# Editing a minibinder against a Salinisphaera flagellar protein

The target is a putative flagella synthesis protein from Salinisphaera, possibly a single domain of it.

Target sequence: MNDPFAINLQQHHDALGEFMTLLETEQSLFTDAPVAVDALARLTERKAAQAKTLEQLDGQRRAILHERGYSTDRDGASQLAGALEQDALWQALLERIEAARMQNQINGLAIGTRLDHTNRTLSFLQRETGQTLYGPNGRTRAFGSNHSLRNGV

Starting binder: MLEELLEEVEVLAEILEEYVEYAERFFNFFFLDDEPEDIRENPAMRREWARQVRRLRELLERYRRFRRRRRRRRRRRR

The 78-residue binder has two helices joined by a loop. Helix 1 lays hydrophobic side chains along the target from Thr129 to Ile111, then reaches Phe19 and Lys47. The loop brings phenylalanines and charged residues, and helix 2 rests on the target between Val37 and Glu45. All structures here are modeled, and every binding outcome is a prediction drawn from them rather than a measurement.

## Helix 1 and its aromatic neighbors

Given L5E and I15N, the binder is predicted to bind far worse than the starting design. Its Leu5 covers target Leu125, while Ile15 only grazes target Leu40. The mutant has no reliable placement, perhaps because a charged glutamate suits a leucine surface poorly.

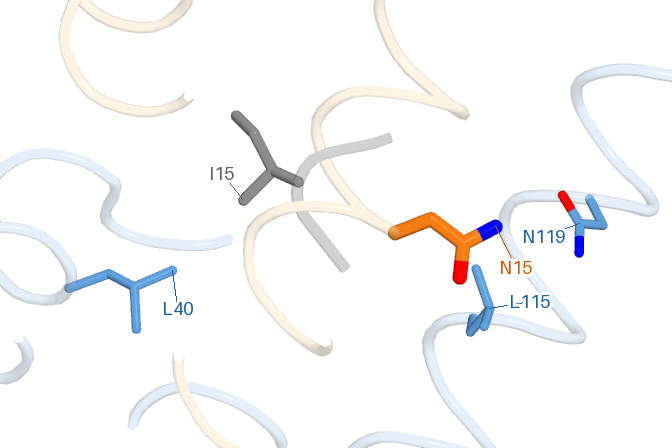
I15N near target Leu40, Leu115 and Asn119, overlaid on the earlier pose, with the old side chain gray, the new one orange and target residues blue. Dashes in these pictures mark polar contacts in a single prediction; the text follows the consensus of the predictions, so the two can differ.

According to the prediction, the L5V and L6A mutant binds far worse than the current lead, still the starting design. Both binder leucines meet target Leu125, and the mutant cannot be docked convincingly. Shorter side chains probably leave this greasy patch uncovered.

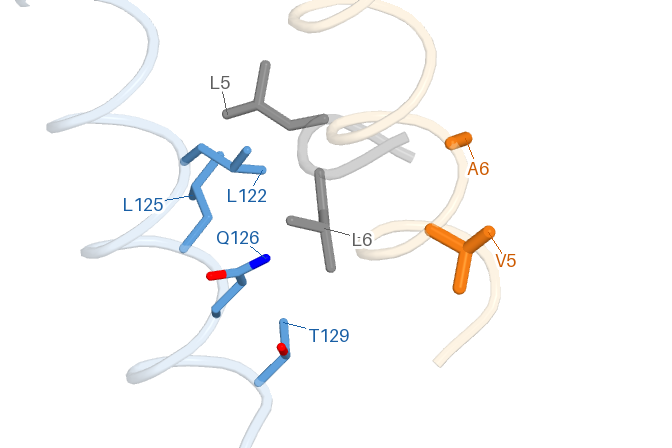
L5V and L6A on the earlier pose, near target Leu122, Leu125, Gln126 and Thr129.

If Y22H and F31G are made, binding is expected to be far poorer. Binder Tyr22 lies against target Thr44 and Lys47, hydrogen-bonding to the Thr44 backbone, while Phe31 meets target Leu16, Phe19 and Leu54. No dependable pose remains; glycine's lack of a side chain is one plausible cause.

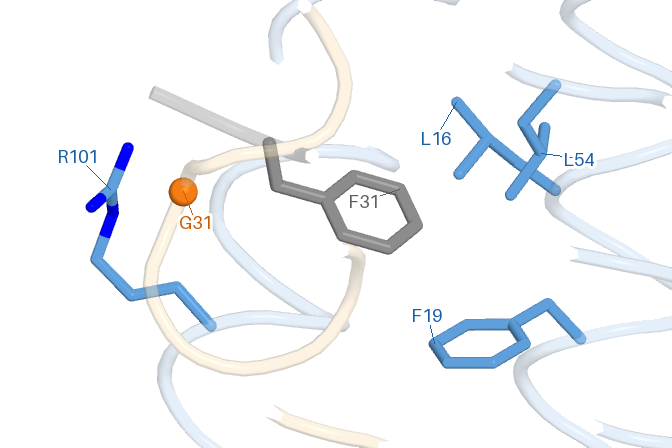
F31G on the earlier pose, near target Leu16, Phe19, Leu54 and Arg101.

Given L12W and Y19K, the binder is predicted to bind worse, in a different pose. Position 12 leaves target Thr118 for Phe30, Val35, Ile111 and Arg114. Binder Tyr19 hydrogen-bonds to target Glu26 and covers Phe30, Leu40 and Ile111. Lysine pairs with Glu26 and hydrogen-bonds to Asn104, but gives up Phe30 and Leu40 and approaches the like-charged Lys47, which may outweigh those gains.

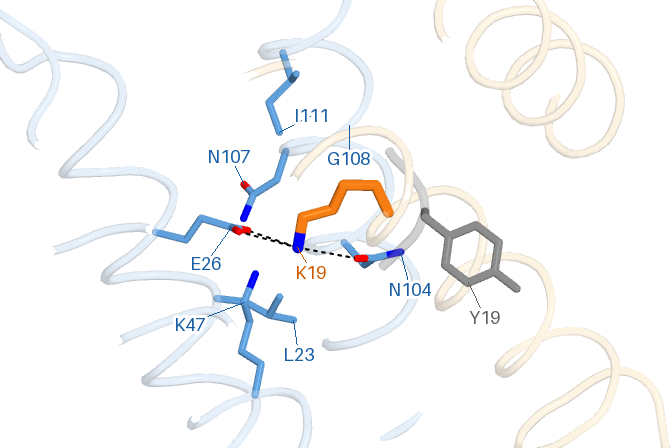
Y19K near target Glu26, Lys47, Asn104 and Ile111, with the old binder laid onto the new pose.

## The loop and the helices beside it

According to the prediction, the D33K and R57H mutant binds about as well as the current lead, which stays. Binder Asp33 and Arg57 lose their salt bridges to target Arg74 and Glu45, and the replacements hardly reach the target. The binder's Tyr22 hydrogen bond also goes. These polar links seem dispensable in this pose.

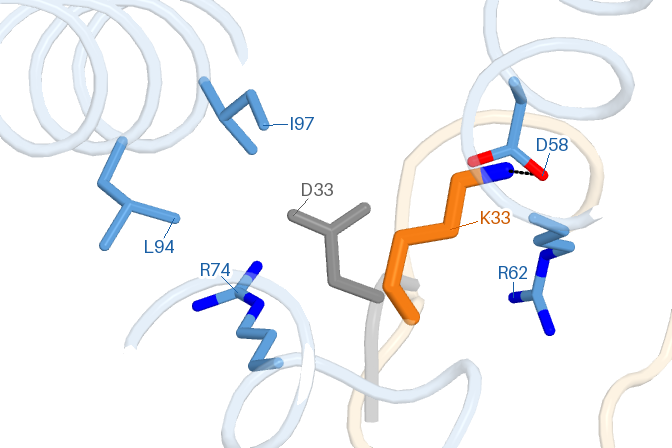
D33K near target Asp58, Arg62 and Arg74.

If L16A and F31K are made, binding is expected to be far poorer, with no trustworthy pose. Binder Leu16 sits among target Phe30, Arg114, Leu115 and Thr118, a space alanine would presumably underfill. Lysine at 31 also brings charge to a hydrophobic patch.

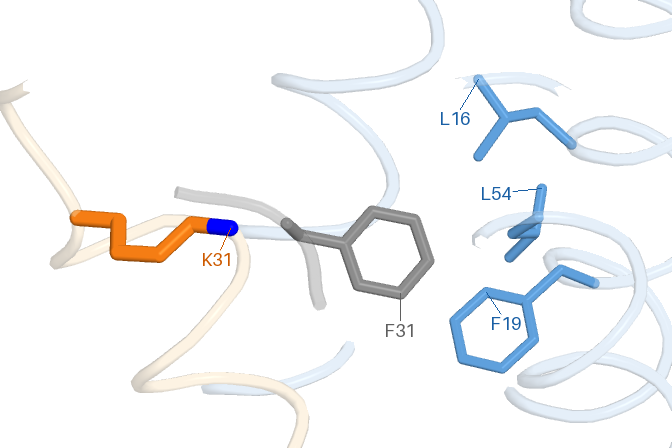
F31K on the earlier pose, near target Leu16, Phe19 and Leu54.

Given L16M and Y19V, the binder is predicted to bind far worse and finds no settled position. Both original residues touch target Phe30. Methionine stays hydrophobic but changes shape, and valine has neither tyrosine's reach nor its hydroxyl for target Glu26. Either change could be responsible.

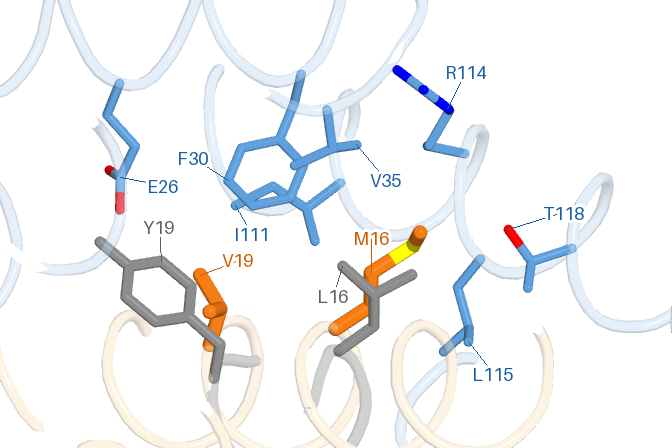
L16M and Y19V near target Glu26, Phe30, Ile111 and Leu115.

According to the prediction, the I15T and L32M mutant binds better than the current lead and replaces it, so both edits carry forward. Binder position 15 loses its faint contact with target Leu40. Position 32, previously without a consistent partner, now brushes target Asp58 and Arg62, and binder Tyr22 loses its hydrogen bond. These contacts do not explain the gain.

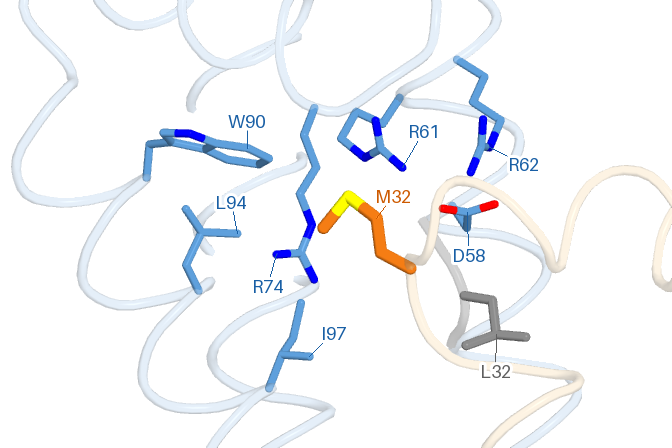
L32M near target Asp58, Arg62, Arg74 and Ile97, with the old binder laid onto the new pose.

If L12F and F26A are made, binding is expected to be far poorer, and the docking becomes uncertain. Binder Leu12 touches target Thr118, while Phe26 spans target Phe19, Lys47 and Ala51. Removing that ring probably leaves a gap, though added bulk at 12 could also matter.

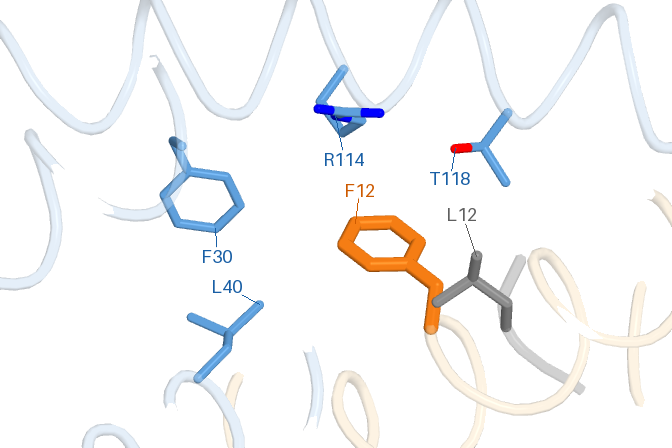
L12F near target Phe30, Leu40, Arg114 and Thr118.

Given E21R and E37Y, the binder is predicted to bind far worse, without a credible pose. Its Glu21 has no regular target partner, but Glu37 forms a salt bridge with target Arg62. The edits remove that pairing and make an arginine-rich binder more positive, either of which might hurt.

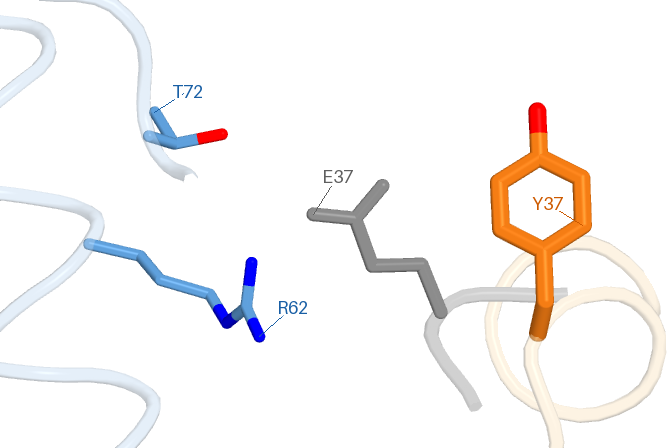
E37Y on the earlier pose, near target Arg62 and Thr72.

According to the prediction, the F31Y and Y63M mutant binds far worse than the current lead and has no clear placement. Tyrosine at 31 would bring a hydroxyl toward target Leu16, Phe19 and Leu54, while position 63 loses the ring that meets target Val37. All three replacements of binder Phe31 fare badly, suggesting a nonpolar ring suits this pose, although each comes with another edit.

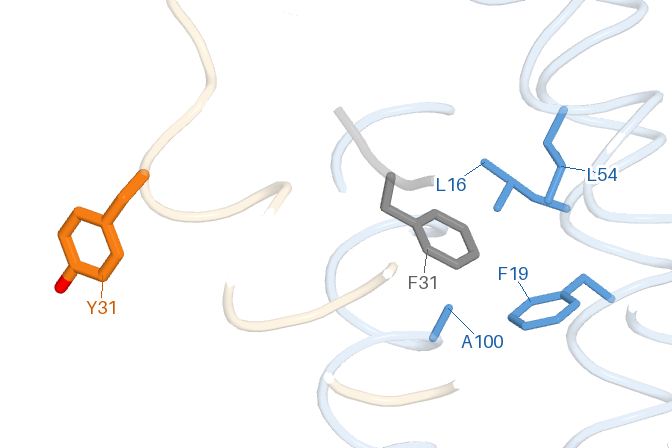
F31Y on the earlier pose, near target Leu16, Phe19, Leu54 and Ala100.

If F30A and L60H are made, binding is expected to be far poorer, again with unreliable docking. Binder Phe30 covers target Ala51 and Glu55, and Leu60 covers target Leu40 and Ala41. Shrinking one and making the other polar probably weakens two separate patches.

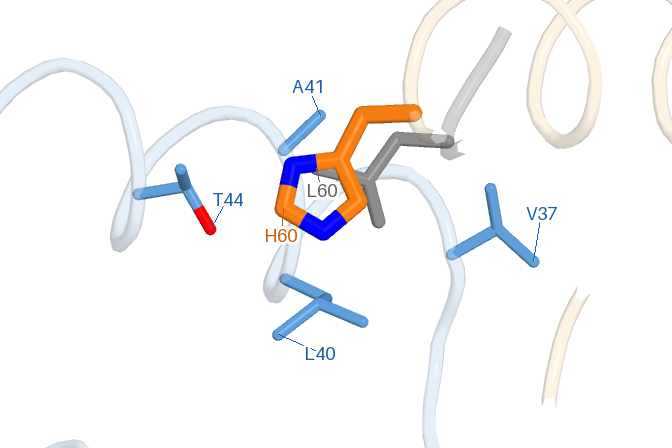
L60H near target Val37, Leu40, Ala41 and Thr44.

## The edges and center of the interface

Given E3L and R40Y, the binder is predicted to bind worse. Its Leu3 meets target Thr129 more fully than glutamate does. Tyr40 trades a salt bridge with target Asp58 for plain contact with Glu55 and Asp58, and removes a like-charge approach to Arg62. The pose shifts, pulling binder Phe27 off target Ala100 and Phe31 off target Leu16 and Leu54, which may explain the decline.

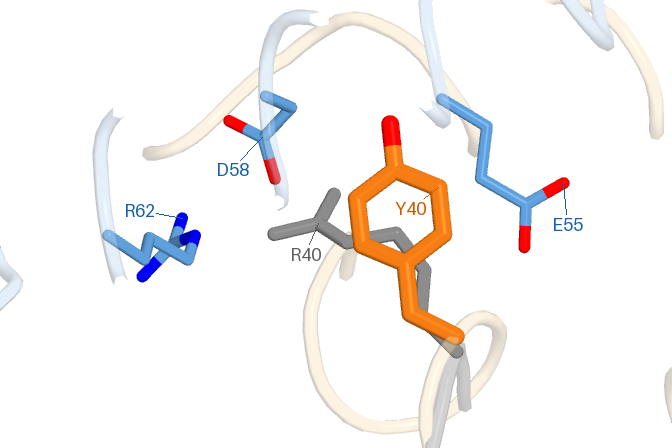
R40Y near target Glu55, Asp58 and Arg62.

According to the prediction, the L2E and E3I mutant binds far worse than the current lead, with no convincing pose. Binder Leu2 rests on target Glu128, so glutamate there could be repelled. Isoleucine at 3, a position that only skims target Thr129, apparently cannot compensate.

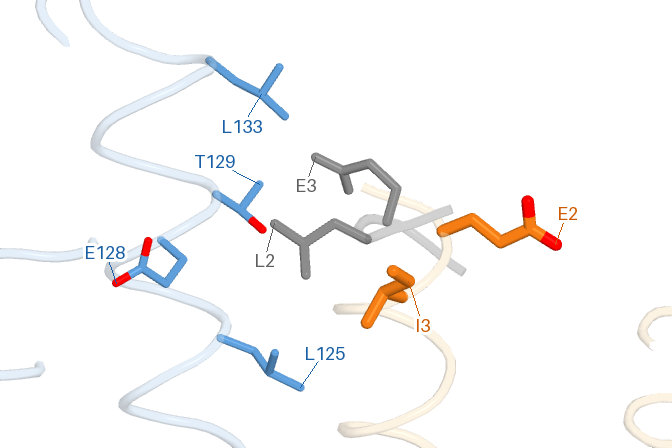
L2E and E3I on the earlier pose, near target Leu125, Glu128 and Thr129.

If L16I and E37M are made, binding is expected to be far poorer. Binder Ile16 keeps target Phe30 and Leu115 but loses Arg114, and Met37 abandons the salt bridge to target Arg62. As the pose shifts, binder Tyr22 leaves target Lys47 and Arg40 loses target Asp58. Leucine's shape and glutamate's charge may both matter, but neither is tested alone.

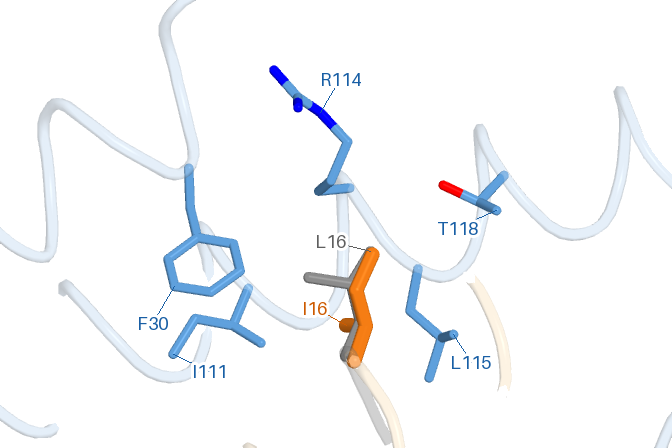
L16I near target Phe30, Ile111, Arg114, Leu115 and Thr118.

## The two helices along the Thr44 face

Given R57L and L60H, the binder is predicted to bind far worse. Its Leu57 touches target Thr44 and Glu45 without the old salt bridge, and His60 still meets target Leu40 and Ala41. Binder Phe26 loses target Lys47, while Phe31 gains a backbone hydrogen bond to target Arg101. Since the earlier R57H mutant tolerates losing that bridge, polar histidine on a hydrophobic patch is the likelier cause.

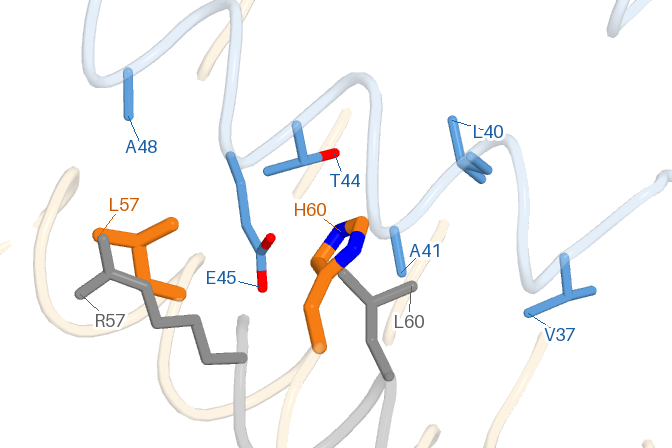
R57L and L60H near target Leu40, Ala41, Thr44 and Glu45.

According to the prediction, the E17I and Y22F mutant binds better than the current lead and takes its place, carrying both edits forward. Binder position 17 lets go of target Leu115, while Phe22 extends from target Lys47 to Thr44 and Ala48. In the shifted pose, binder Glu10 hydrogen-bonds to target Gln126, Thr15 reaches Val37 and Tyr19 reaches Thr44, though helix 1 loses some contact with target Ile111, Leu115 and Thr118. Dropping a hydroxyl that no longer hydrogen-bonds may let the ring settle, but the credit cannot be separated from E17I.

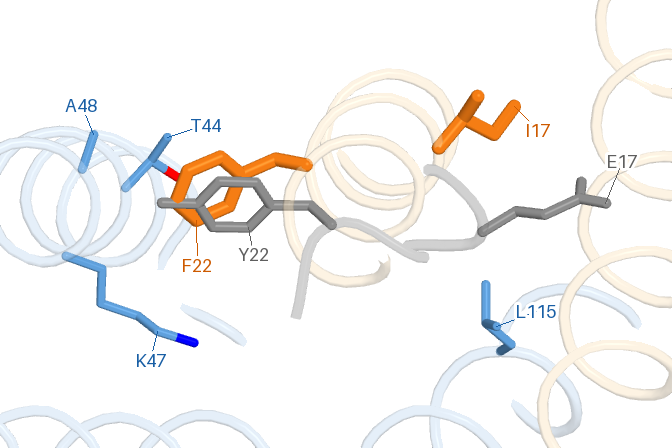
E17I and Y22F near target Thr44, Lys47, Ala48 and Leu115.

If F26W and M32K are made, binding is expected to be poorer. Binder Trp26 keeps only target Ala51, losing Phe19, Lys47 and a backbone hydrogen bond to Asn104. Lys32 leaves target Arg74 and Ile97, which Met32 contacts in the current lead, and binder Glu10 loses target Leu122 and Gln126. Tryptophan may be too bulky, and Arg74 may repel lysine.

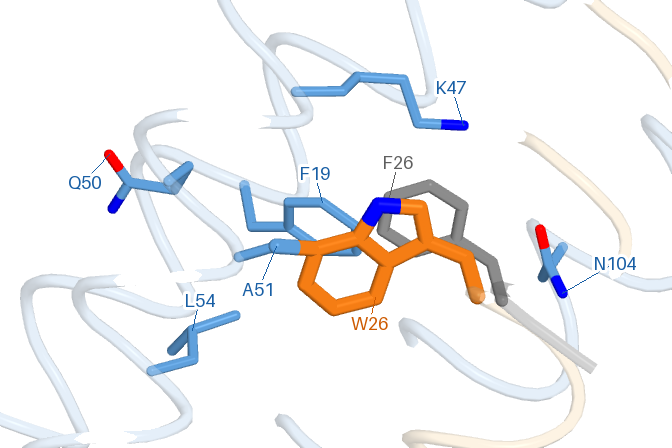
F26W near target Phe19, Lys47, Ala51 and Asn104.

## The whole interface

The best design carries I15T, E17I, Y22F and L32M. It is predicted to bind far better than the start, with a confidently modeled interface.

Final binder: MLEELLEEVEVLAETLIEYVEFAERFFNFFFMDDEPEDIRENPAMRREWARQVRRLRELLERYRRFRRRRRRRRRRRR

Its contacts differ considerably from the starting ones. Helix 2 now follows the target from Gly108 to Gln131, and binder Phe30 meets target Phe19 in place of Phe31. Earlier lessons about binder positions 31, 37 and 60 may therefore apply only to the earlier pose.

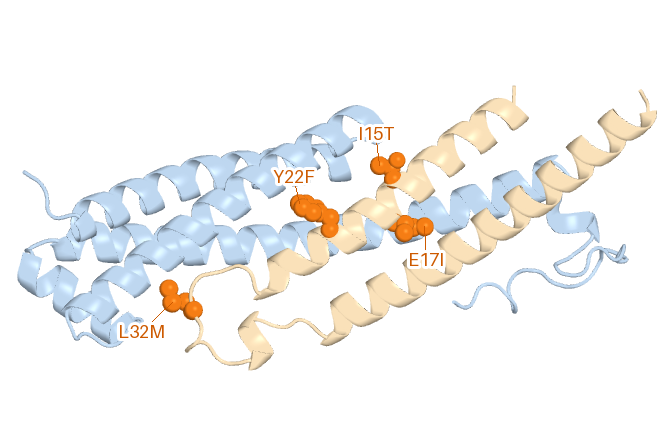
The final complex, with the target pale blue, the binder pale orange and side chains that differ from the start as orange spheres.

The predictions favor a hydrophobic stripe on helix 1: binder Leu2, Leu5, Leu6 and Val9 along target Thr121 to Thr129, with Leu16 and Tyr19 at target Phe30 and the tyrosine hydroxyl available to Glu26. They favor phenylalanines at binder 22, 26, 29 and 30, covering target Phe19, Thr44 to Glu55, and Ala100 to Asn104. In the final model, binder Met32 reaches target Ile97, acidic Asp33 and Glu35 pair with target arginines, and Trp49, Gln52, Leu56 and Leu59 seat helix 2.

Because every mutant pairs two edits, individual preferences remain inferences. The predictions disfavor shrinking the hydrophobic anchors, putting charge on them, or enlarging the ring at binder position 26.